# Changes to an antibody Fv against a molybdopterin synthase sulfur carrier subunit

Target, the molybdopterin synthase sulfur carrier subunit from Roseovarius: MVQVRIWGSLASATDDQTEVEIEAGTLRELLDGLAEKYPGLKPQLDRGVSVAIDGKVYNDSWFTPIQPDSEVVLLARLRGG

Starting Fv, heavy (H:) and light (L:) chains, each numbered sequentially: VH: DVQLQESGPGLVKPSQSLSLTCSVTGYSIRSNYSWNWIRQFPGNKLEWMGYIYPKGGTYYNPSLKNRVSITRDTSKNQFFLKLNSVTAEDTARYYCTRFSPGMDYWGQGTLVTVSA VL: DIVMTQSQKFMSTSVGDRVSITCKASQNVLEALAWYQQKPGQSPKLLIYSADKRYTGVPDRFTGSGSGTDFTLTINNMKSEDLADYFCQQGLRRPKTFGAGTKLELK

Backbone model:
């Protein structure tokens, strides 16, 4: 199980929960698990999200491994910084 | 409606352990958010010490070199800080906080002085 | 660790002025940036989260801007009750880290 922080307004699609658990070993599995557990999140996932894994930001690297103790943060994809 | 309040001894001798309690009212600590300990040193520097998640997972600042532990009692809606092997450098005001993209609720803070 | 730098330790200002306080992160923190106000003898209070979102009850004269590494807190129409210490804090990566603070003084 991976602990995921749901940032900001994204939490409206996860029953207002800002801290959730998803069974996942890769970024692909994480996003698929989020969409399965929280179907309301799927439109936002389709529009694009950023995922920070231990502080490194990933937008499209689906096979990126995730460790059980990794800090995972899900954010809406915003403007480039 | 949500309130956090720190309690514990204000004076601790060097080499002993500092133990603090955060009592939370108006929100269940197992429902959401991360629950944090932050300290503020003389000179106002703020240092995040660690947090506990609703399911009980904990993460700590590596700078504390494994001296810190955070535990909880969900039946009392309290979470706790233990800091081992304290020195005068651990003298600070200790806060408990709730993180919701930002520390939105803070306790009043409790001053802990480490002195012989 | 992500270092948060507030290069201005002190700022002198007057009632009615527009004040800008800066914060720089040593690496990209996206919008995971918060600002806190702390008055003497009080706990810090959240002003801005997610770089530009005003927390409940915060007057609209406080605005946050920036993303990535460069962030600004702006106070429009400065009031005497705004004299305080201001801290930035990144929340993207453990350990969560704070800037050293900027003290706003009336002059």
């Amino acid at each position: 199980m991976v602990q995921v922080r749901i940032w900001g307004s994204l939490a409206s699609a996860t029953d207002d929960q800002t801290e959730v658990e998803i069974e996942a070993g890769t970024l692909r599995e994480l996003l698929d698990g989020l969409a399965e557990k929280y179907p309301g999140l799927k439109p936002q996932l389709d529009r694009g999200v950023s995922v920070a894994i231990d502080g490194k930001v990933y937008n499209d690297s689906w096979f990126t491994p995730i460790q059980p103790d990794s800090e995972v943060v899900l954010l809406a994809r915003l403007r480039g910084g | 409606d949500v309130q956090l309040q720190e309690s514990g001894p204000g004076l601790v001798k060097p080499s002993q352990s500092l133990s603090l309690t955060c009592s939370v009212t108006g929100y269940s600590i197992r429902s959401n958010y991360s629950w944090n300990w932050i300290r503020q040193f003389p000179g106002n520097k703020l240092e995040w010490m660690g947090y506990i998640y609703p399911k009980g997972g904990t993460y700590y600042n590596p700078s504390l070199k494994n001296r810190v532990s955070i535990t909880r009692d969900t039946s009392k809606n309290q979470f706790f800080l233990k800091l081992n092997s304290v020195t005068a450098e651990d003298t600070a005001r200790y806060y408990c906080t709730r993180f919701s993209p930002g520390m939105d609720y803070w306790g009043q803070g409790t001053l802990v002085t480490v002195s012989a | 660790d992500i270092v948060m730098t507030q290069s201005q330790k002190f700022m002198s200002t007057s009632v009615g002025d527009r004040v800008s306080i800066t914060c720089k992160a040593s690496q990209n923190v996206l919008e995971a940036l918060a600002w806190y106000q702390q008055k003497p003898g009080q706990s810090p209070k959240l002003l801005i989260y997610s770089a530009d979102k005003r927390y409940t009850g915060v007057p609209d004269r406080f605005t946050g801007s920036g993303s990535g590494t460069d962030f600004t807190l702006t106070i429009n129409n400065m009031k005497s009750e705004d004299l305080a210490d201001y801290f930035c804090q990144q929340g993207l990566r453990r350990p969560k880290t704070f800037g050293a603070g900027t003290k706003l003084e009336l002059k």

All structures and binding outcomes here came from computational predictions of the complex, not from measurements.

## Candidate 1: H:N32->Q

The starting Fv was the first template, the best design so far against which a candidate was compared. Its H:N32, in CDR-H1, hydrogen-bonded to the backbone of target D16 and T18 and to the T18 side chain, and rested against Q17. Target residues carry no prefix.

With glutamine here, predicted binding was far weaker. No reliable binding mode emerged, so the new contacts were unknown. Glutamine keeps the amide but holds it one carbon farther out, which probably spoiled a close fit to the target's loop. The change was dropped.

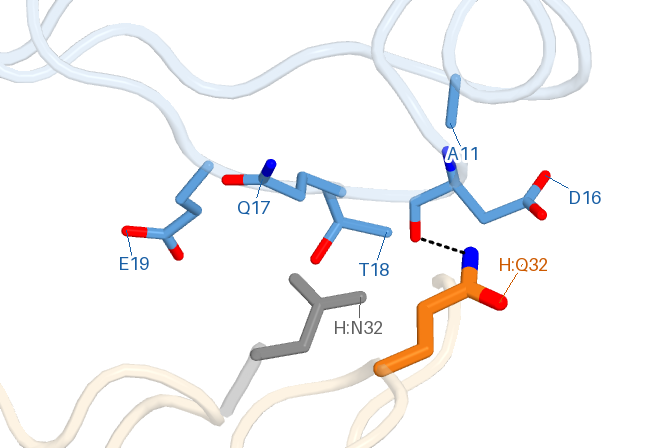
H:N32->Q beside target D16, Q17, T18 and E19, with the old side chain in gray, the new one in orange and target residues in blue. Dashes in these pictures mark polar contacts in a single prediction; some don't hold up in repeat predictions, and the text doesn't count them.

## Candidate 2: L:R94->H

L:R94, in CDR-L3, lay against E71 and hydrogen-bonded to the backbone of D69, while its own backbone bonded to E71.

Histidine gave much weaker predicted binding, and the Fv could not be placed with confidence. Being shorter and mostly neutral, histidine may have lacked both the reach and the charge that suited arginine to this acidic loop. The template kept L:R94.

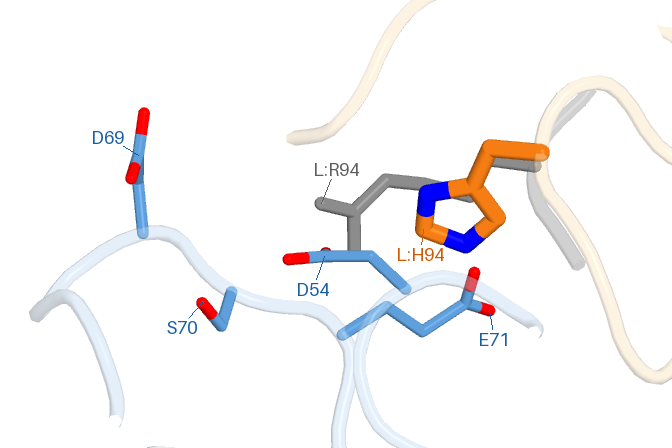
L:R94->H near target D69, S70 and E71, overlaid on the template's pose.

## Candidate 3: H:K55->E

In CDR-H2, H:K55 rested against E21 on a target strand.

Predicted binding became far weaker, and the change was discarded. The modelled complex was too uncertain to read contacts from. Although the lysine had shown no salt bridge, reversing its charge would put a carboxylate next to E21, making repulsion a plausible cause.

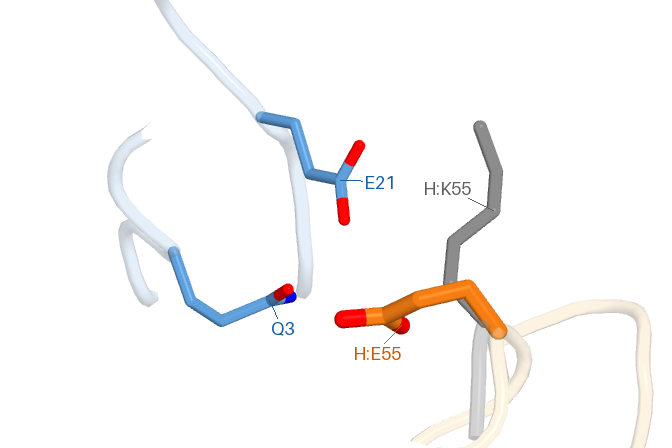
H:K55->E with target Q3 and E21, superimposed on the template's pose.

## Candidate 4: H:Y33->D

The CDR-H1 residue H:Y33 touched T18.

The aspartate version was far weaker in predicted binding and had no dependable pose. Losing one modest contact hardly explained so large an effect. The aromatic ring may also have supported the surrounding binder loops, a job a small charged group would do poorly. Tyrosine stayed.

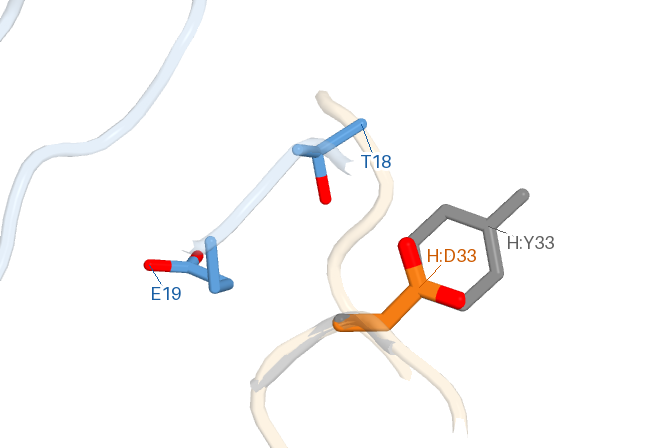
H:Y33->D near target T18 and E19, placed on the template's pose.

## Candidate 5: H:F99->Y

H:F99, in CDR-H3, lay against R5 and W7, neighbors on one face of a target strand.

Adding just a hydroxyl made predicted binding much weaker, with no trustworthy arrangement of the complex. The ring tip perhaps had no spare room, or no partner to repay the cost of burying a polar group. The phenylalanine was retained.

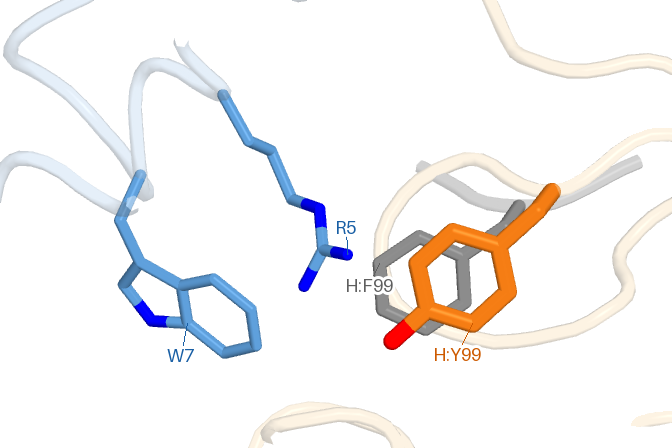
H:F99->Y with target R5 and W7.

## Candidate 6: L:R94->E

This change put glutamate in place of the arginine that bonded to the D69 backbone and lay along E71.

As with histidine, predicted binding was far weaker and the pose unresolved. Glutamate would bring negative charge to an acidic loop, and its side chain cannot donate a hydrogen bond to a backbone carbonyl. Repulsion alone could not explain both variants, so the shared loss of a long, positive donor seemed the better account. The template was unchanged.

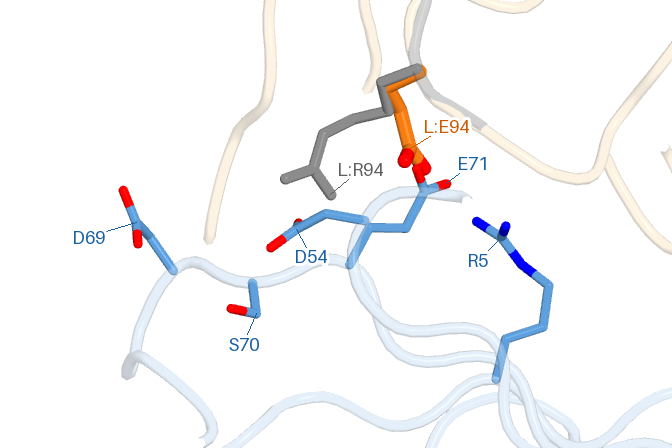
L:R94->E near target D54, D69 and E71, overlaid on the template's pose.

## Candidate 7: L:L30->G

L:L30, in CDR-L1, covered the nonpolar strand residues V57 and L75.

Removing its side chain led to weaker predicted binding. The glycine only grazed L78, and a new hydrogen bond from H:Y53 to E21 did not make up the difference. The likely cost was lost hydrophobic burial, perhaps along with a floppier loop. Leucine remained in the template.

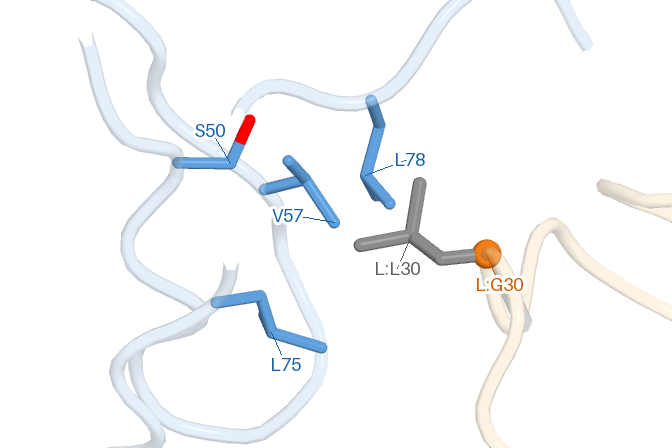
L:L30->G with target V57, L75 and L78.

## Candidate 8: H:Y33->H

Here the tyrosine touching T18 was exchanged for histidine, a smaller and more polar ring.

Predicted binding was again far weaker, and no convincing complex formed in the model. Since both histidine and aspartate fared badly, the position seemed to need tyrosine's bulk or shape, though the contacts did not show why. This change was also set aside.

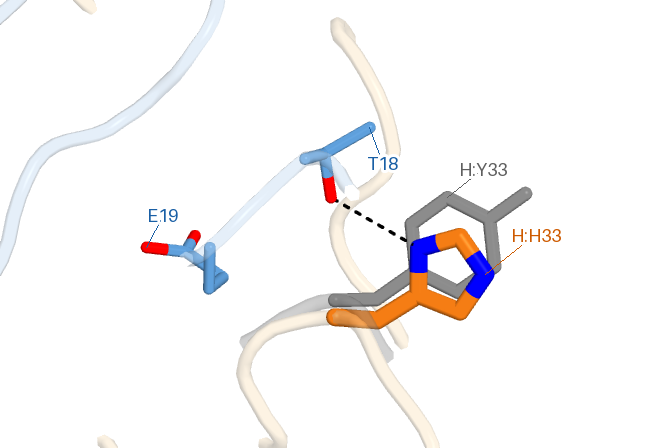
H:Y33->H beside target T18 and E19.

## Candidate 9: L:L92->E

In CDR-L3, L:L92 sat on A52 and V73, small nonpolar residues of the target's strands.

The result was much weaker predicted binding, without a pose reliable enough to inspect. A carboxylate on this patch would presumably shed water and find no compensating partner. L:L92 was kept.

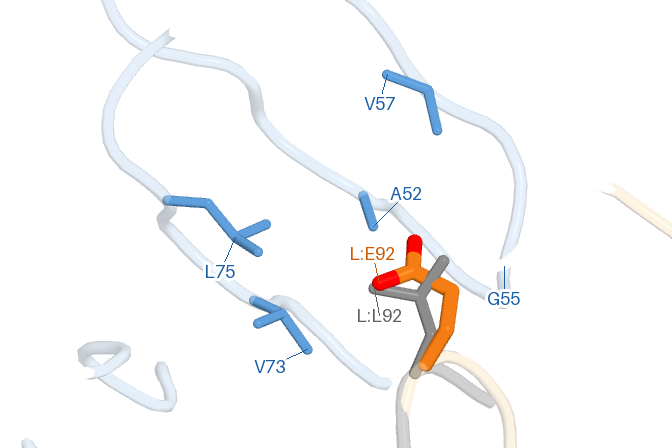
L:L92->E near target A52, G55 and V73, superimposed on the template's pose.

## Candidate 10: H:P101->F

H:P101, in CDR-H3, contacted only W7.

Phenylalanine made predicted binding stronger. Its ring kept the W7 contact and extended to the loop residues G8 and T18. Glycine has no side chain, so the surface at G8 probably offered room that a broad ring could fill and the compact proline could not. This candidate became the template.

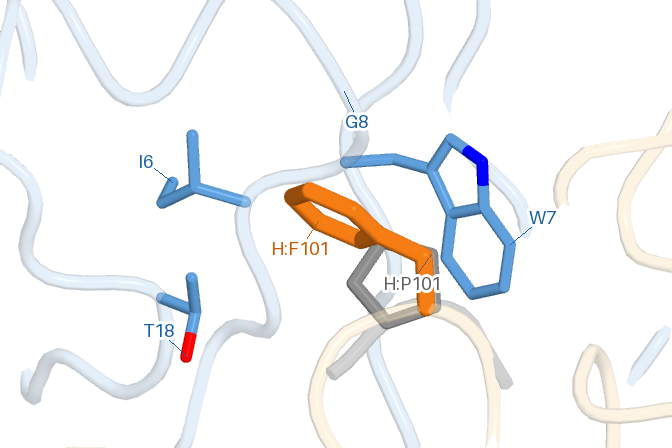
H:P101->F with target W7, G8 and T18.

## Candidate 11: L:A32->M

On the light-chain side, L:A32 of CDR-L1 touched W7 with its methyl group.

Predicted binding was stronger with methionine, which reached V73 as well as W7. The surroundings shifted too: L:L92 left A52 and V73 but gained a backbone hydrogen bond to R5, H:N32 bonded to the E19 backbone, and H:Y59 met D69. The flexible nonpolar chain likely filled space between W7 and V73, although the wider resettling may have contributed. The new template carried both H:F101 and L:M32.

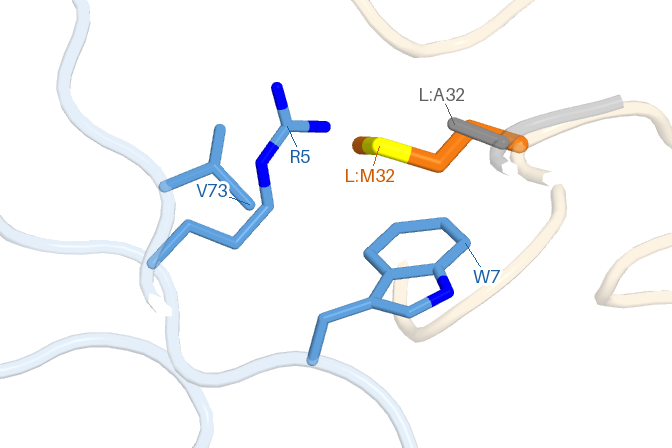
L:A32->M with target R5, W7 and V73.

## Candidate 12: L:S50->E

L:S50, in CDR-L2, formed a hydrogen bond with W7.

The glutamate candidate had weaker predicted binding. It preserved the bond and added packing against W7, while L:L30 lost touch with L78. These contacts did not clearly explain the decline. Partly burying a charge, or crowding the nearby L:E31 with another acid, may have been costly. Serine stayed.

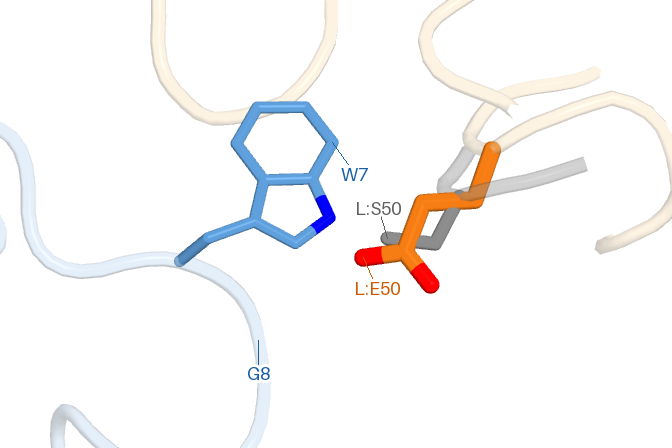
L:S50->E near target W7 and G8.

## Candidate 13: L:E31->D

In the current template, L:E31 of CDR-L1 made only glancing contact with W7 and L78.

Shortening it by one carbon yielded stronger predicted binding. L:D31 hydrogen-bonded to W7, and the bond from L:S50 disappeared. The indole has a single NH to donate, so this looked like an exchange of partners, with the short carboxylate probably the better-placed and stronger acceptor. The change joined the template.

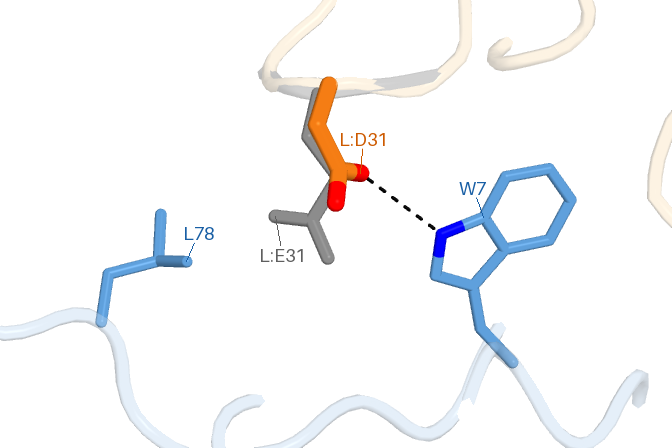
L:E31->D with target W7 and L78.

## Candidate 14: L:K96->Y

L:K96, in CDR-L3, held its positive charge close to that of R5.

With tyrosine, predicted binding was essentially unchanged. The like-charge pairing was gone, L:Y96 hydrogen-bonded to R5 and E71 and leaned on E71, and L:R94 gained a salt bridge to E71. Why these attractive contacts brought no gain was unclear; nearby acidic residues may already have offset the lysine's repulsion. The template kept lysine.

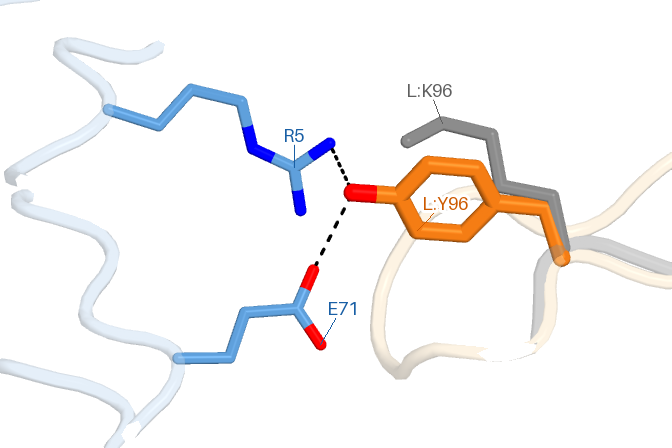
L:K96->Y with target R5 and E71.

## Candidate 15: H:N32->S

By now H:N32 bonded to the backbone of D16, T18 and E19 and to the T18 side chain, and still rested on Q17.

Serine left predicted binding weaker. It kept Q17 and the backbone bonds to T18 and E19, but lost the bonds to D16 and the T18 side chain. The backbone of H:S31 also let go of Q17, while H:Y33 regained contact with T18. With glutamine apparently too long and serine too short, asparagine seemed to match this loop in both reach and bonding groups, and it was retained.

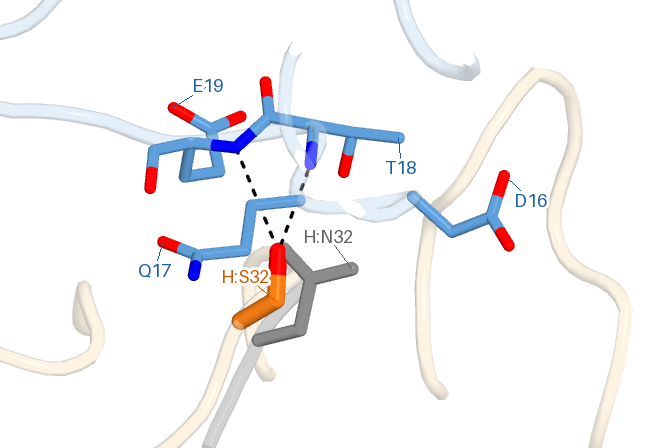
H:N32->S beside target D16, Q17, T18 and E19.

## Candidate 16: H:F101->D

H:F101 spanned W7, G8 and T18.

Predicted binding turned far weaker with aspartate. It touched only W7, and the neighboring H:F99 lost its own W7 contact. The order of phenylalanine, then proline, then aspartate suggested that the site rewarded nonpolar area and penalized a buried charge. The change was not adopted.

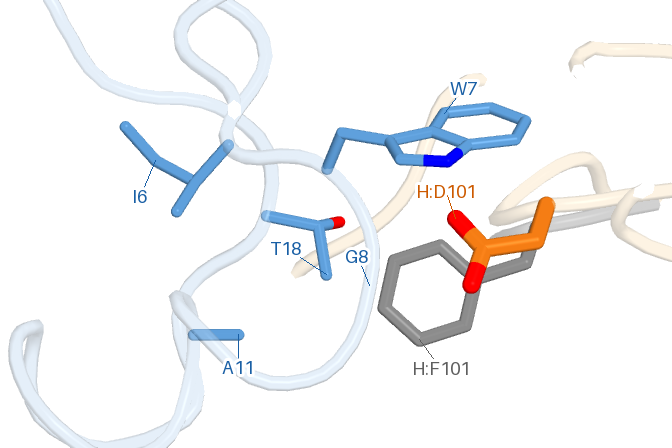
H:F101->D with target W7, G8 and T18.

## Candidate 17: L:D31->W

L:D31, whose contact was the hydrogen bond to W7, was replaced with tryptophan.

Much weaker predicted binding followed. The new ring lay on L75 and L78, and L:S50 resumed bonding to W7. Extra hydrophobic contact evidently did not replace a well-placed acceptor, and since tryptophan and glutamate both trailed aspartate, size may have mattered as well. L:D31 stayed.

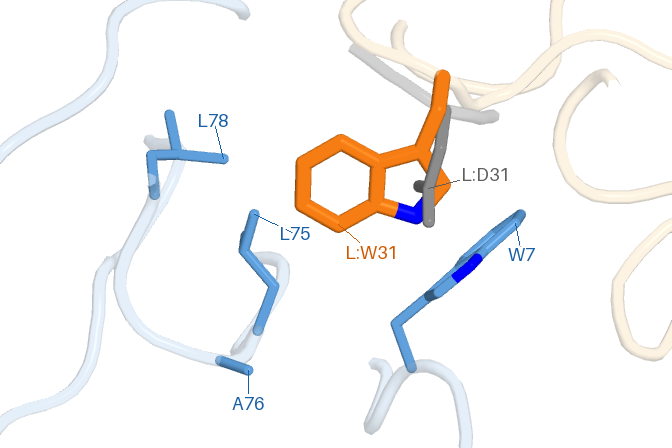
L:D31->W with target W7, L75 and L78.

## The best design

Candidate 13 was the best overall. It combined H:P101->F, L:A32->M and L:E31->D, all in contact with W7. Its predicted binding was far stronger than that of the starting Fv, and its interface was modelled with confidence.

Final sequence: VH: DVQLQESGPGLVKPSQSLSLTCSVTGYSIRSNYSWNWIRQFPGNKLEWMGYIYPKGGTYYNPSLKNRVSITRDTSKNQFFLKLNSVTAEDTARYYCTRFSFGMDYWGQGTLVTVSA VL: DIVMTQSQKFMSTSVGDRVSITCKASQNVLDMLAWYQQKPGQSPKLLIYSADKRYTGVPDRFTGSGSGTDFTLTINNMKSEDLADYFCQQGLRRPKTFGAGTKLELK

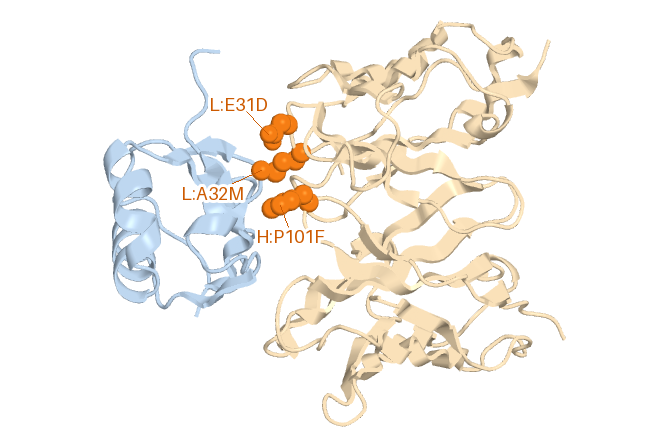
The whole final complex, with the target in pale blue, the binder in pale orange and the side chains that differ from the start as orange spheres.

## What the predictions favored for this target

The predictions favored surrounding W7 with nonpolar side chains and giving its NH a short acceptor. That meant phenylalanine at H:99 against R5 and W7, a broad ring at H:101 reaching G8 and T18, methionine at L:32 extending to V73 and L75, and aspartate at L:31. Beside this core, leucine was preferred at L:30, over V57 and L78, and at L:92, which ended up against G55.

At the polar edges, the models favored asparagine at H:32 for the backbone from D16 to E19, arginine at L:94 for D69 and E71, and lysine over glutamate at H:55 beside E21. Tyrosine at H:33 was worth preserving despite its sparse contacts, while L:96 accepted lysine or tyrosine.

The predictions argued against acids facing the target's acidic residues or nonpolar patches, a hydroxyl on H:F99, resizing H:N32, stripping L:L30 of its side chain, bulk at L:31 and glutamate at L:50. Added contacts alone did not assure stronger predicted binding; the gains came where a side chain's size and chemistry appeared to fit the space around W7.